# Side-chain changes in a minibinder for a YceI family protein

The target is a YceI family protein from Bacteroidota.

Target sequence: MNTLRVIFFSLMGIVLFHTTTYAQDKYICKTGHVYFISKTDIIDIDADNYNLASILNTKNGEVIFMIPMRGFKFKLPLAEEHFNENYIESEKYPQAKFKGKFINFDKIDFSKDGQQYVEVEGEMSIHGQTKKIKEAGIIEIRKGEIHAKSILKIALQDYGIKIPNLVINKVADIIDVKIDLKYEPFTK

Starting binder sequence: MSDMSLAEKWAVVIMLSKGNAYDVSPEIRRLLERMDELDPNDPAEEEEFERLYDEVEAARRAQR

Computed backbone of the complex, before any changes:
């Protein structure tokens, strides 16, 4: 009889300890910038996308972004058409997705203004293929806003992306993708 | 099929609302507008968000 009552008090204490406060440390980026340049023997071909959507959770270190593939804009309309129709197949695979976490989360102080080193690890999905990646970056915290920058190395063959040999050689199959995200508190 | 988190679903909604207007039917656009009125930090609104999200995905599949 006394053992049962002790268990009830312990369960009550555990419940109080496990009460979760509603999180308000979510950050949003609606217009994240993605830039890449593809170097060829003839010309450099570059593209910008300003439609990266991202959510950052500073309580658990989760990072998610979605990139609409038709948001990439090229100076050459034919290059843009080939990107969407032949290389990425944007109708069939309309977005790229990253889902990951800060692996150095314990060393990040989101209340401290200034620059901090970050590392993220997670799954990148492009062109219907998913690859685990780890990348480094920098965040700058200022007045409750977070500005994140990183350069991702994307090996096209990992995602089944085939570009004619005349455009990119053996070494150019790895593309540097620059990410520039300005986060603000996710409220409303 | 996929067990997407709430945060993943919000990221899709944000992406579809601005950066992908070309691929959004009038039905999906109206659903996104209703979702834009929801508070992402209010747990009481999560069930409504999830139901609207399922309608968006069903409509997207029907367009294929």
């Amino acid at each position: 009889m006394n053992t049962l009552r002790v268990i009830f008090f312990s369960l009550m204490g555990i419940v109080l300890f496990h009460t979760t406060t509603y999180a308000q440390d979510k950050y949003i980026c609606k217009t994240g910038h993605v830039y890449f340049i593809s170097k060829t023997d003839i010309i450099d071909i570059d593209a910008d996308n300003y439609n990266l959507a991202s959510i950052l959770n500073t309580k658990n270190g989760e990072v998610i972004f979605m990139i609409p593939m038709r948001g990439f804009k090229f100076k050459l309309p034919l290059a843009e058409e080939h990107f969407n129709e032949n290389y990425i197949e944007s109708e069939k695979y309309p977005q790229a997705k990253f889902k990951g976490k800060f692996i150095n989360f314990d060393k990040i102080d989101f209340s401290k203004d200034g620059q901090q080193y970050v590392e993220v690890e997670g799954e990148m999905s492009i062109h219907g293929q998913t690859k685990k990646i780890k990348e480094a970056g920098i965040i700058e915290i200022r007045k409750g806003e977070i500005h994140a920058k990183s350069i991702l190395k994307i090996a096209l063959q990992d995602y089944g992306i085939k570009i004619p040999n005349l455009v990119i050689n053996k070494v150019a199959d790895i593309i540097d993708v620059k990410i520039d995200l300005k986060y603000e508190p996710f409220t409303k | 099929m996929s067990d997407m988190s709430l945060a993943e679903k919000w990221a899709v909604v944000i992406m579809l609302s601005k950066g992908n207007a070309y691929d959004v039917s009038p039905e999906i656009r109206r659903l996104l507008e209703r979702m834009d009125e929801l508070d992402p930090n209010d747990p009481a609104e999560e069930e409504e968000f999830e139901r609207l999200y399922d309608e968006v995905e069903a409509a997207r599949r029907a367009q294929r």

All structures and binding effects described here are inferred by computation, not observed in experiments.

## Near target Met66 and the target's C-terminal tail

Trial 1 combines p.Glu8Asp, p.Met15Pro and p.Asp39Arg. In the starting design, which is the first template, binder Glu8 touches target Ile64 and forms salt bridges with Lys97 and Lys99. Binder Met15 lies against target Met66, Pro68 and Gln95, and binder Asp39 against target Lys188. The result is a large predicted loss, with no reliable binding mode. Proline may disrupt the binder's first helix, aspartate has less reach than glutamate, and arginine brings positive charge near a lysine, but these effects cannot be separated.

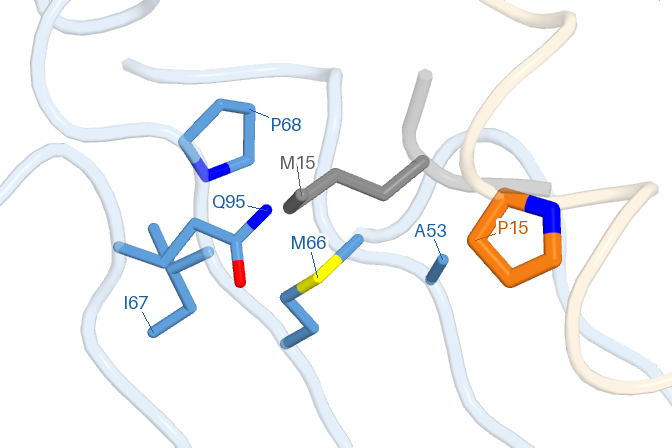
The p.Met15Pro change near target Met66, Pro68 and Gln95, with the old side chain gray, the new one orange and target residues blue. Throughout, dashed lines are the polar contacts of just the one model drawn; some don't hold up in repeat predictions, and the text doesn't count them.

Trial 2 makes p.Met15Leu alone, at the same patch of target Met66, Pro68 and Gln95. The variant is inferior by the score and is dropped. Leucine keeps target Met66 and Pro68 and adds Ala53, but misses Gln95, while binder Glu8 stops packing against target Lys97. A branched side chain may fit this patch less well than flexible methionine.

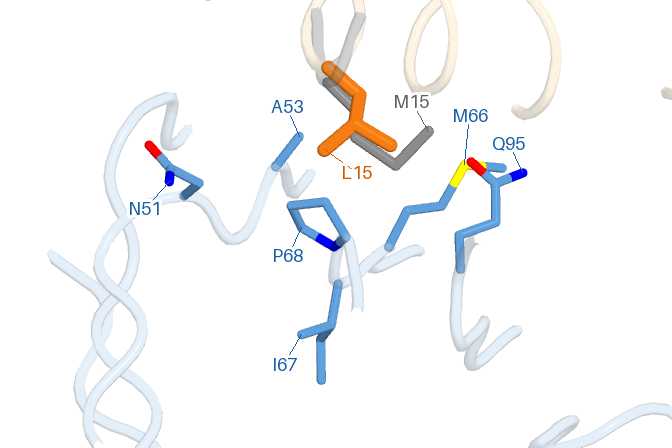
The p.Met15Leu change beside target Ala53, Met66, Pro68 and Gln95.

Trial 3 pairs p.Met15Pro with p.Arg60Gly. Both original residues touch target Gln95, with Arg60 donating a hydrogen bond from the binder's third helix. The pair is predicted to destabilize the complex greatly, and the template stands. The binder cannot be placed with confidence. Proline and glycine both tend to weaken helices, so either could be responsible.

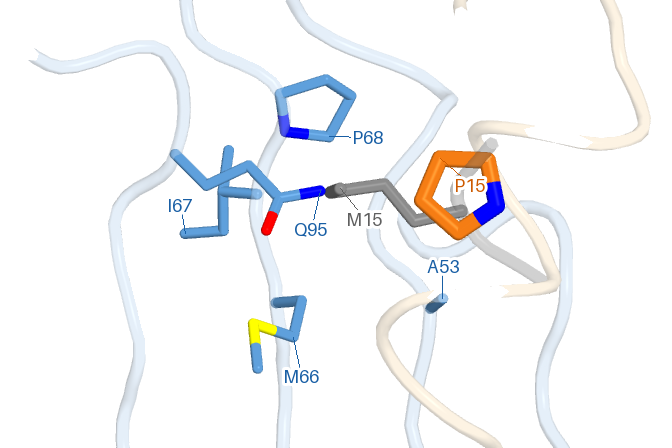
The p.Met15Pro change with target Met66, Ile67, Pro68 and Gln95.

Trial 4 introduces p.Pro40Met in a binder loop, where proline rests on target Phe186 and Thr187. The score is essentially unchanged, so proline stays. Methionine keeps target Phe186 and trades Thr187 for Lys26 and Ile55, while binder Trp10 loses target Phe186. The new and lost contacts may roughly cancel.

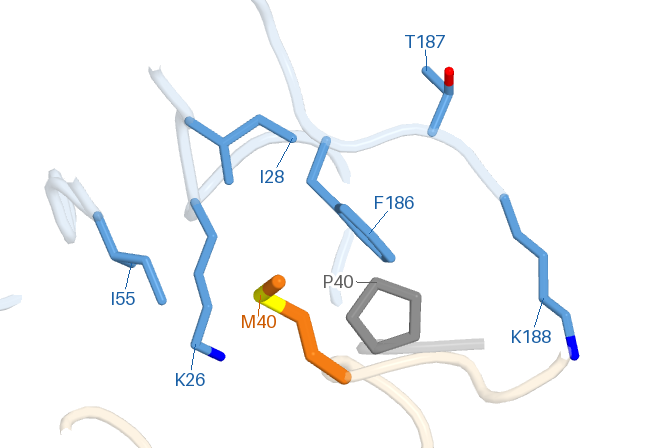
The p.Pro40Met change among target Lys26, Ile55, Phe186 and Thr187.

Trial 5 applies p.Met15Arg and p.Gly19Ala. Binder Met15 covers the target Met66 patch, and Gly19, in the following loop, only grazes target Asn51. A large predicted loss follows, and neither change is kept. No dependable pose emerges. Arginine may put a charge on a mostly nonpolar surface, or the loop may need glycine's backbone freedom.

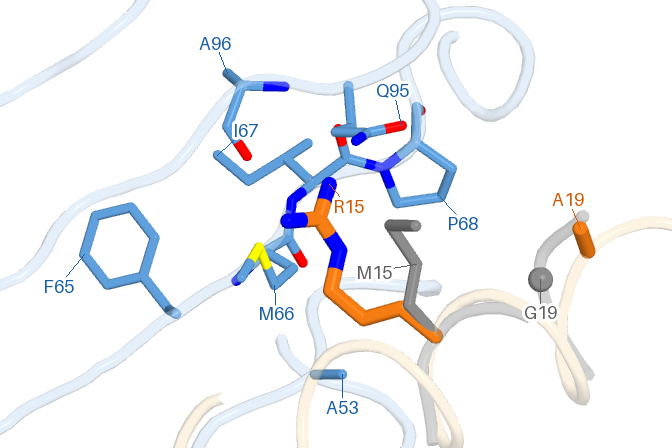
The p.Met15Arg and p.Gly19Ala variant, laid onto the template's pose, near target Met66, Pro68 and Gln95.

Trial 6 makes p.Met15Ile, again replacing the methionine that meets target Met66, Pro68 and Gln95. The change is predicted to destabilize the complex and is discarded. Like leucine, isoleucine touches target Ala53, Met66 and Pro68 but not Gln95. Binder Lys18 gains hydrogen bonds to the backbone of target Lys30 and Asn51, while binder Ile14 loses target Ile55. Both branched replacements suggest that shape matters here as well as hydrophobicity.

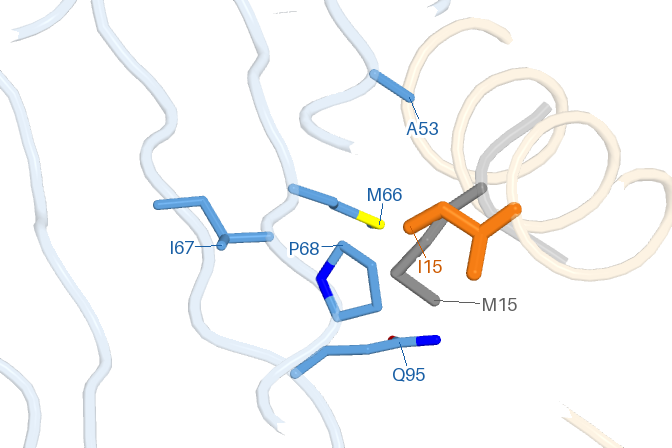
The p.Met15Ile change beside target Ala53, Met66, Pro68 and Gln95.

## Around the two ends of the binder's first helix

Trial 7 introduces p.Ser5Asp, where serine makes only marginal contact with target Glu62, Ile64 and Lys99. This gives a predicted gain, and the variant becomes the template. Aspartate has no persistent target contact, but binder Met4 now leans on target Glu62 and Lys99, and binder Ala7 on target Ile55. The benefit is probably indirect, since a negative charge near the start of a helix can steady it.

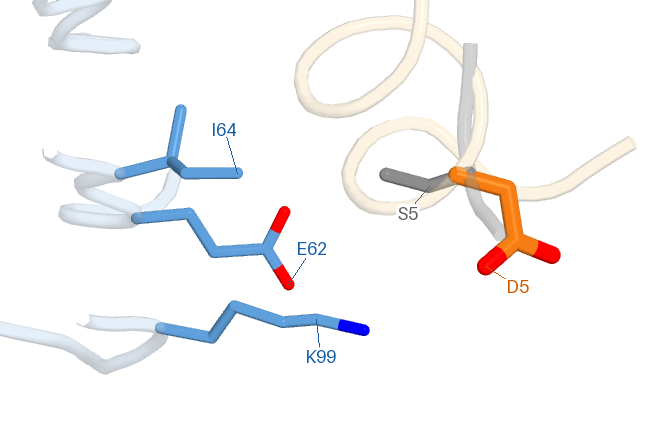
The p.Ser5Asp change near target Glu62, Ile64 and Lys99.

Trial 8 combines p.Asp3Ser, p.Asn20Leu and p.Tyr22Glu. Binder Asp3 sits close to the like-charged target Glu62. In the loop after the helix, binder Asn20 hydrogen-bonds to target Asn51, and binder Tyr22 rests on target Arg70 and Pro94. The variant is superior by the score, and all three changes enter the template.

Binder Ser3 now hydrogen-bonds to target Asn60 and Glu62, and the binder Met4 backbone also bonds to Glu62. Binder Leu20 packs against target Asn51 and Pro68, while Glu22 has no lasting contact. Binder Lys18 gains hydrogen bonds to target Asn51 and the Lys30 backbone. Packing is lost between binder Glu8 and target Lys97, and between binder Met15 and target Gln95, so that Gln95 contact appears dispensable. Relief of charge repulsion is a plausible contributor, although no single change can be credited.

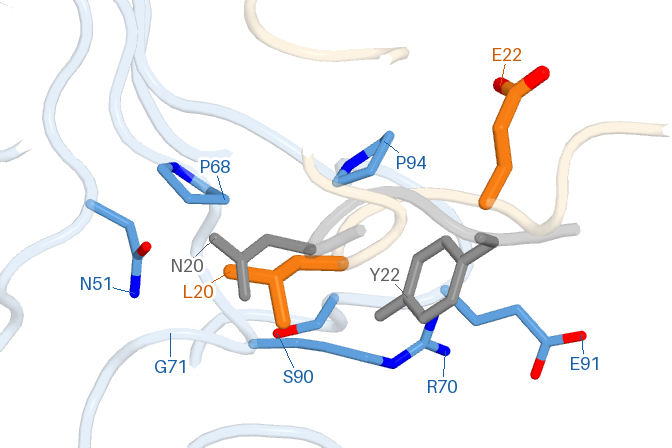
The p.Tyr22Glu and p.Asn20Leu changes near target Asn51, Pro68, Arg70 and Pro94.

Trial 9 brings together p.Lys18Leu, p.Asp36Ser and p.Glu37Gln. Binder Lys18 bonds to target Asn51 and the Lys30 backbone, whereas Asp36 and Glu37, on the second helix, merely brush target Lys30 and Lys188, respectively. The set is predicted to destabilize the complex severely and is not adopted. The binder's position becomes uncertain. Leucine cannot supply lysine's side-chain hydrogen bonds, and removing two acids near target lysines may also weaken attraction.

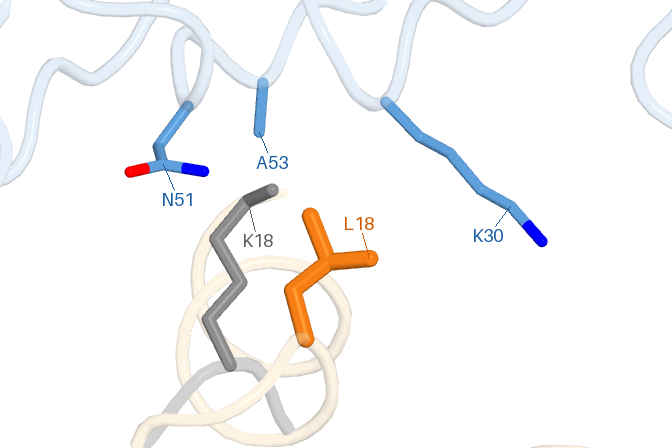
The p.Lys18Leu change beside target Lys30, Asn51 and Ala53.

Trial 10 makes p.Met4Phe and p.Met15Phe. Binder Met4 touches target Glu62 and Lys99 and bonds to Glu62 through its backbone, while binder Met15 contacts target Met66 and Pro68. The outcome is a predicted loss, so both methionines remain.

Binder Phe4 spreads onto target Ile64, Gly100 and Lys101 but lacks the backbone bond, and binder Phe15 adds target Ile67 and Gln95. Binder Asp36, Asp39 and Pro40 also gain contacts. However, binder Trp10 loses target Phe186, binder Ile14 loses target Ile28, and binder Lys18 no longer bonds to target Asn51. The rigid rings may shift the helix at its neighbors' expense.

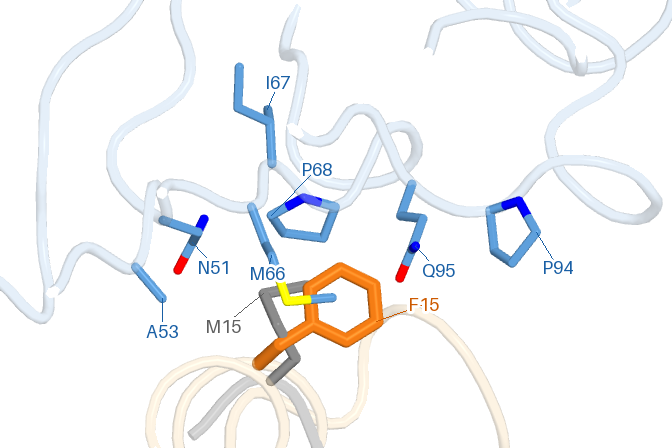
The p.Met15Phe change with target Met66, Ile67, Pro68 and Gln95.

Trial 11 changes the same methionine near target Glu62 and Lys99 on its own, with p.Met4Ile. There is no appreciable predicted gain or loss, and the template is retained. Isoleucine preserves both contacts and the backbone bond, and binder Asp5 forms a salt bridge with target Lys99. This site seems to accept either aliphatic side chain.

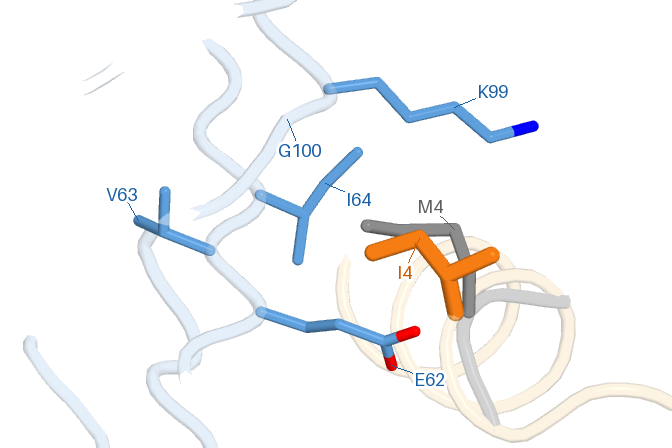
The p.Met4Ile change near target Glu62, Ile64 and Lys99.

Trial 12 pairs p.Ser3Met with p.Pro40Leu. Binder Ser3 bonds to target Asn60 and Glu62. Binder Pro40 rests on target Phe186 and Thr187, with a backbone hydrogen bond to Lys26. The variant is inferior by the score and is set aside. Binder Met3 lies against target Lys26 and Asn57 instead, and binder Leu40 keeps only target Phe186. Binder Trp10 gains target Ile28, Lys30 and Ala53, but binder Ile14 loses target Ile28 and the Met4 backbone bond disappears. The added packing apparently does not repay the lost hydrogen bonds.

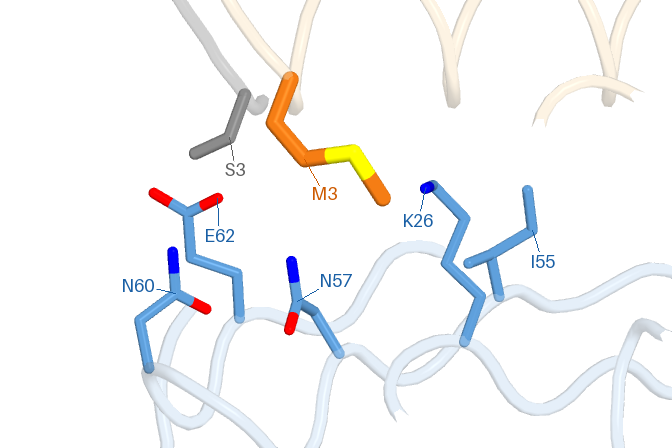
The p.Ser3Met change among target Lys26, Asn57, Asn60 and Glu62.

## The target strands beneath the first helix

Trial 13 introduces p.Leu6Glu and p.Ala11Leu. Binder Leu6 scarcely reaches target Lys26, and binder Ala11 touches only target Met66. Together the changes are predicted to stabilize the complex, and both join the template.

Binder Glu6 forms a salt bridge with target Lys26, while binder Leu11 spans target Ala53, Ser54, Ile55, Ile64, Phe65 and Met66. Binder Met4 gains target Ile64 and binder Met15 regains target Gln95, although binder Ile14 loses target Ala53. Leucine probably fills nonpolar space that alanine leaves empty, but its share cannot be separated from that of the charge pair.

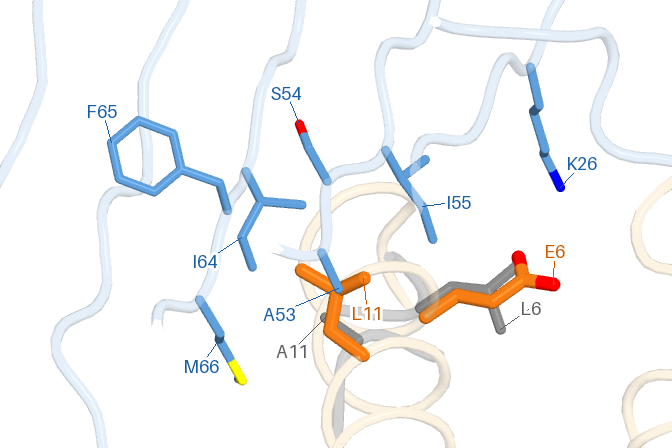
The p.Ala11Leu and p.Leu6Glu changes with target Lys26, Ala53, Ile55, Ile64 and Met66.

Trial 14 combines p.Ser3Ile, p.Trp10Asn and p.Leu11Arg. Binder Ser3 bonds to target Asn60 and Glu62, binder Trp10 covers target Ile55 and Phe186, and binder Leu11 bridges the two target strands bearing Ile55 and Ile64. The variant is far inferior by the score and is not carried forward. No credible binding mode is found. Plausibly the chemistry is mismatched at both sites, with a nonpolar residue facing hydrogen-bond partners and polar residues facing a hydrophobic surface.

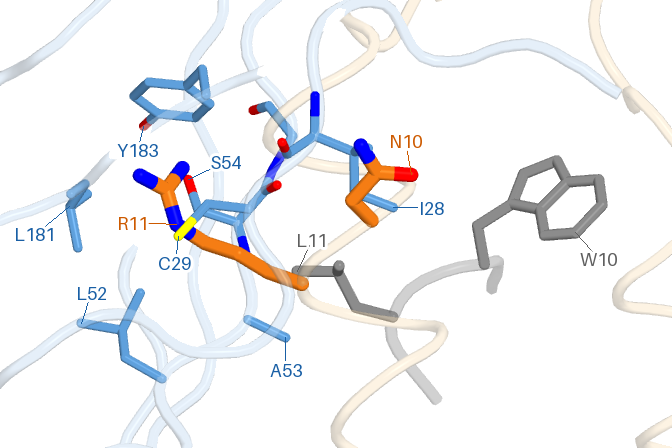
The p.Leu11Arg and p.Trp10Asn changes, laid onto the template's pose, near target Ile28, Ala53, Ser54 and Ile55.

Trial 15 makes p.Ser3Lys and p.Leu11Ser, replacing the serine bonded to target Asn60 and Glu62 and the leucine that spans the strands. The pair brings a large predicted loss and leaves the template unchanged. Binder Lys3 finds no stable partner despite the nearby target Glu62, and binder Ser11 touches only target Met66. Binder Met4 loses its backbone bond and its packing with target Glu62 and Ile64. Binder Asp5 pairs with target Lys99 and binder Ile14 regains target Ala53, but these contacts seem too little to offset the loss of two anchors.

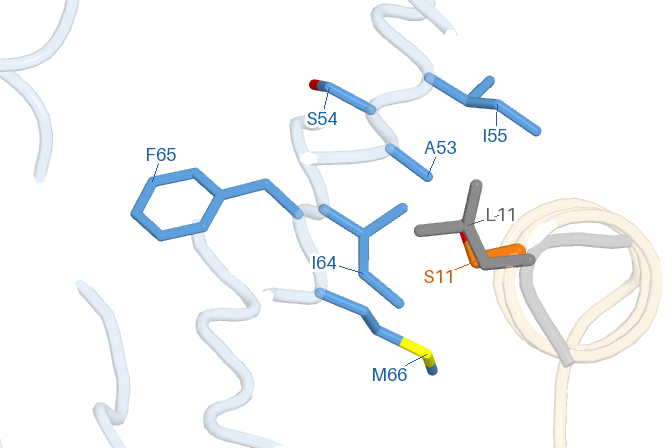
The p.Leu11Ser change over target Ala53, Ile55, Ile64 and Met66.

## The interface as a whole

The best design is the template from trial 13, which carries p.Asp3Ser, p.Ser5Asp, p.Leu6Glu, p.Ala11Leu, p.Asn20Leu and p.Tyr22Glu. It is far superior to the starting design by the score, and its interface is predicted with confidence.

Final binder sequence: MSSMDEAEKWLVVIMLSKGLAEDVSPEIRRLLERMDELDPNDPAEEEEFERLYDEVEAARRAQR

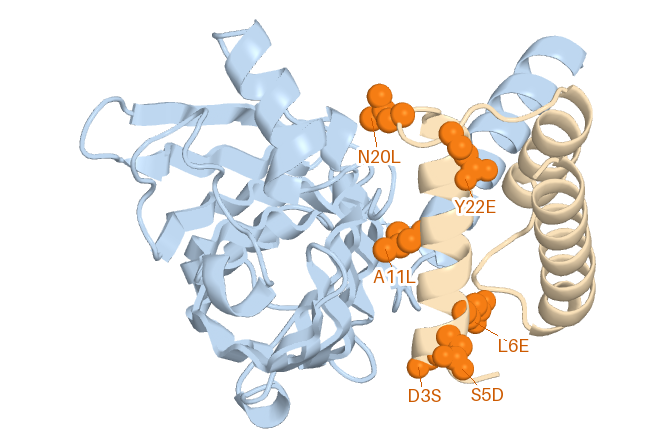
The whole final complex, with the target pale blue, the binder pale orange and side chains that differ from the start shown as orange spheres.

The predictions favor an intact helix laid across the target's strands, with a hydrophobic center. On the binder, this means leucine at position 11 over target Ala53, Ile55, Ile64 and Met66, flanked by Trp10, Val12 and Ile14. Methionine is preferred to leucine or isoleucine at binder position 15, against target Met66 and Pro68. Binder position 4 tolerates methionine or isoleucine, and position 40 tolerates proline or methionine beside target Phe186.

Around this center, the predictions favor matched polar groups. These are binder Ser3 for target Asn60 and Glu62, binder Glu6 for target Lys26, binder Glu8 for target Lys97 and Lys99, and binder Lys18 for target Asn51 and the Lys30 backbone. Aspartate at binder position 5 is favored even without a steady contact.

Though the evidence comes largely from combined changes, the predictions argue against proline within the first helix, polar or charged residues at binder positions 10, 11 and 15, and bulky replacements that add contacts while costing established hydrogen bonds.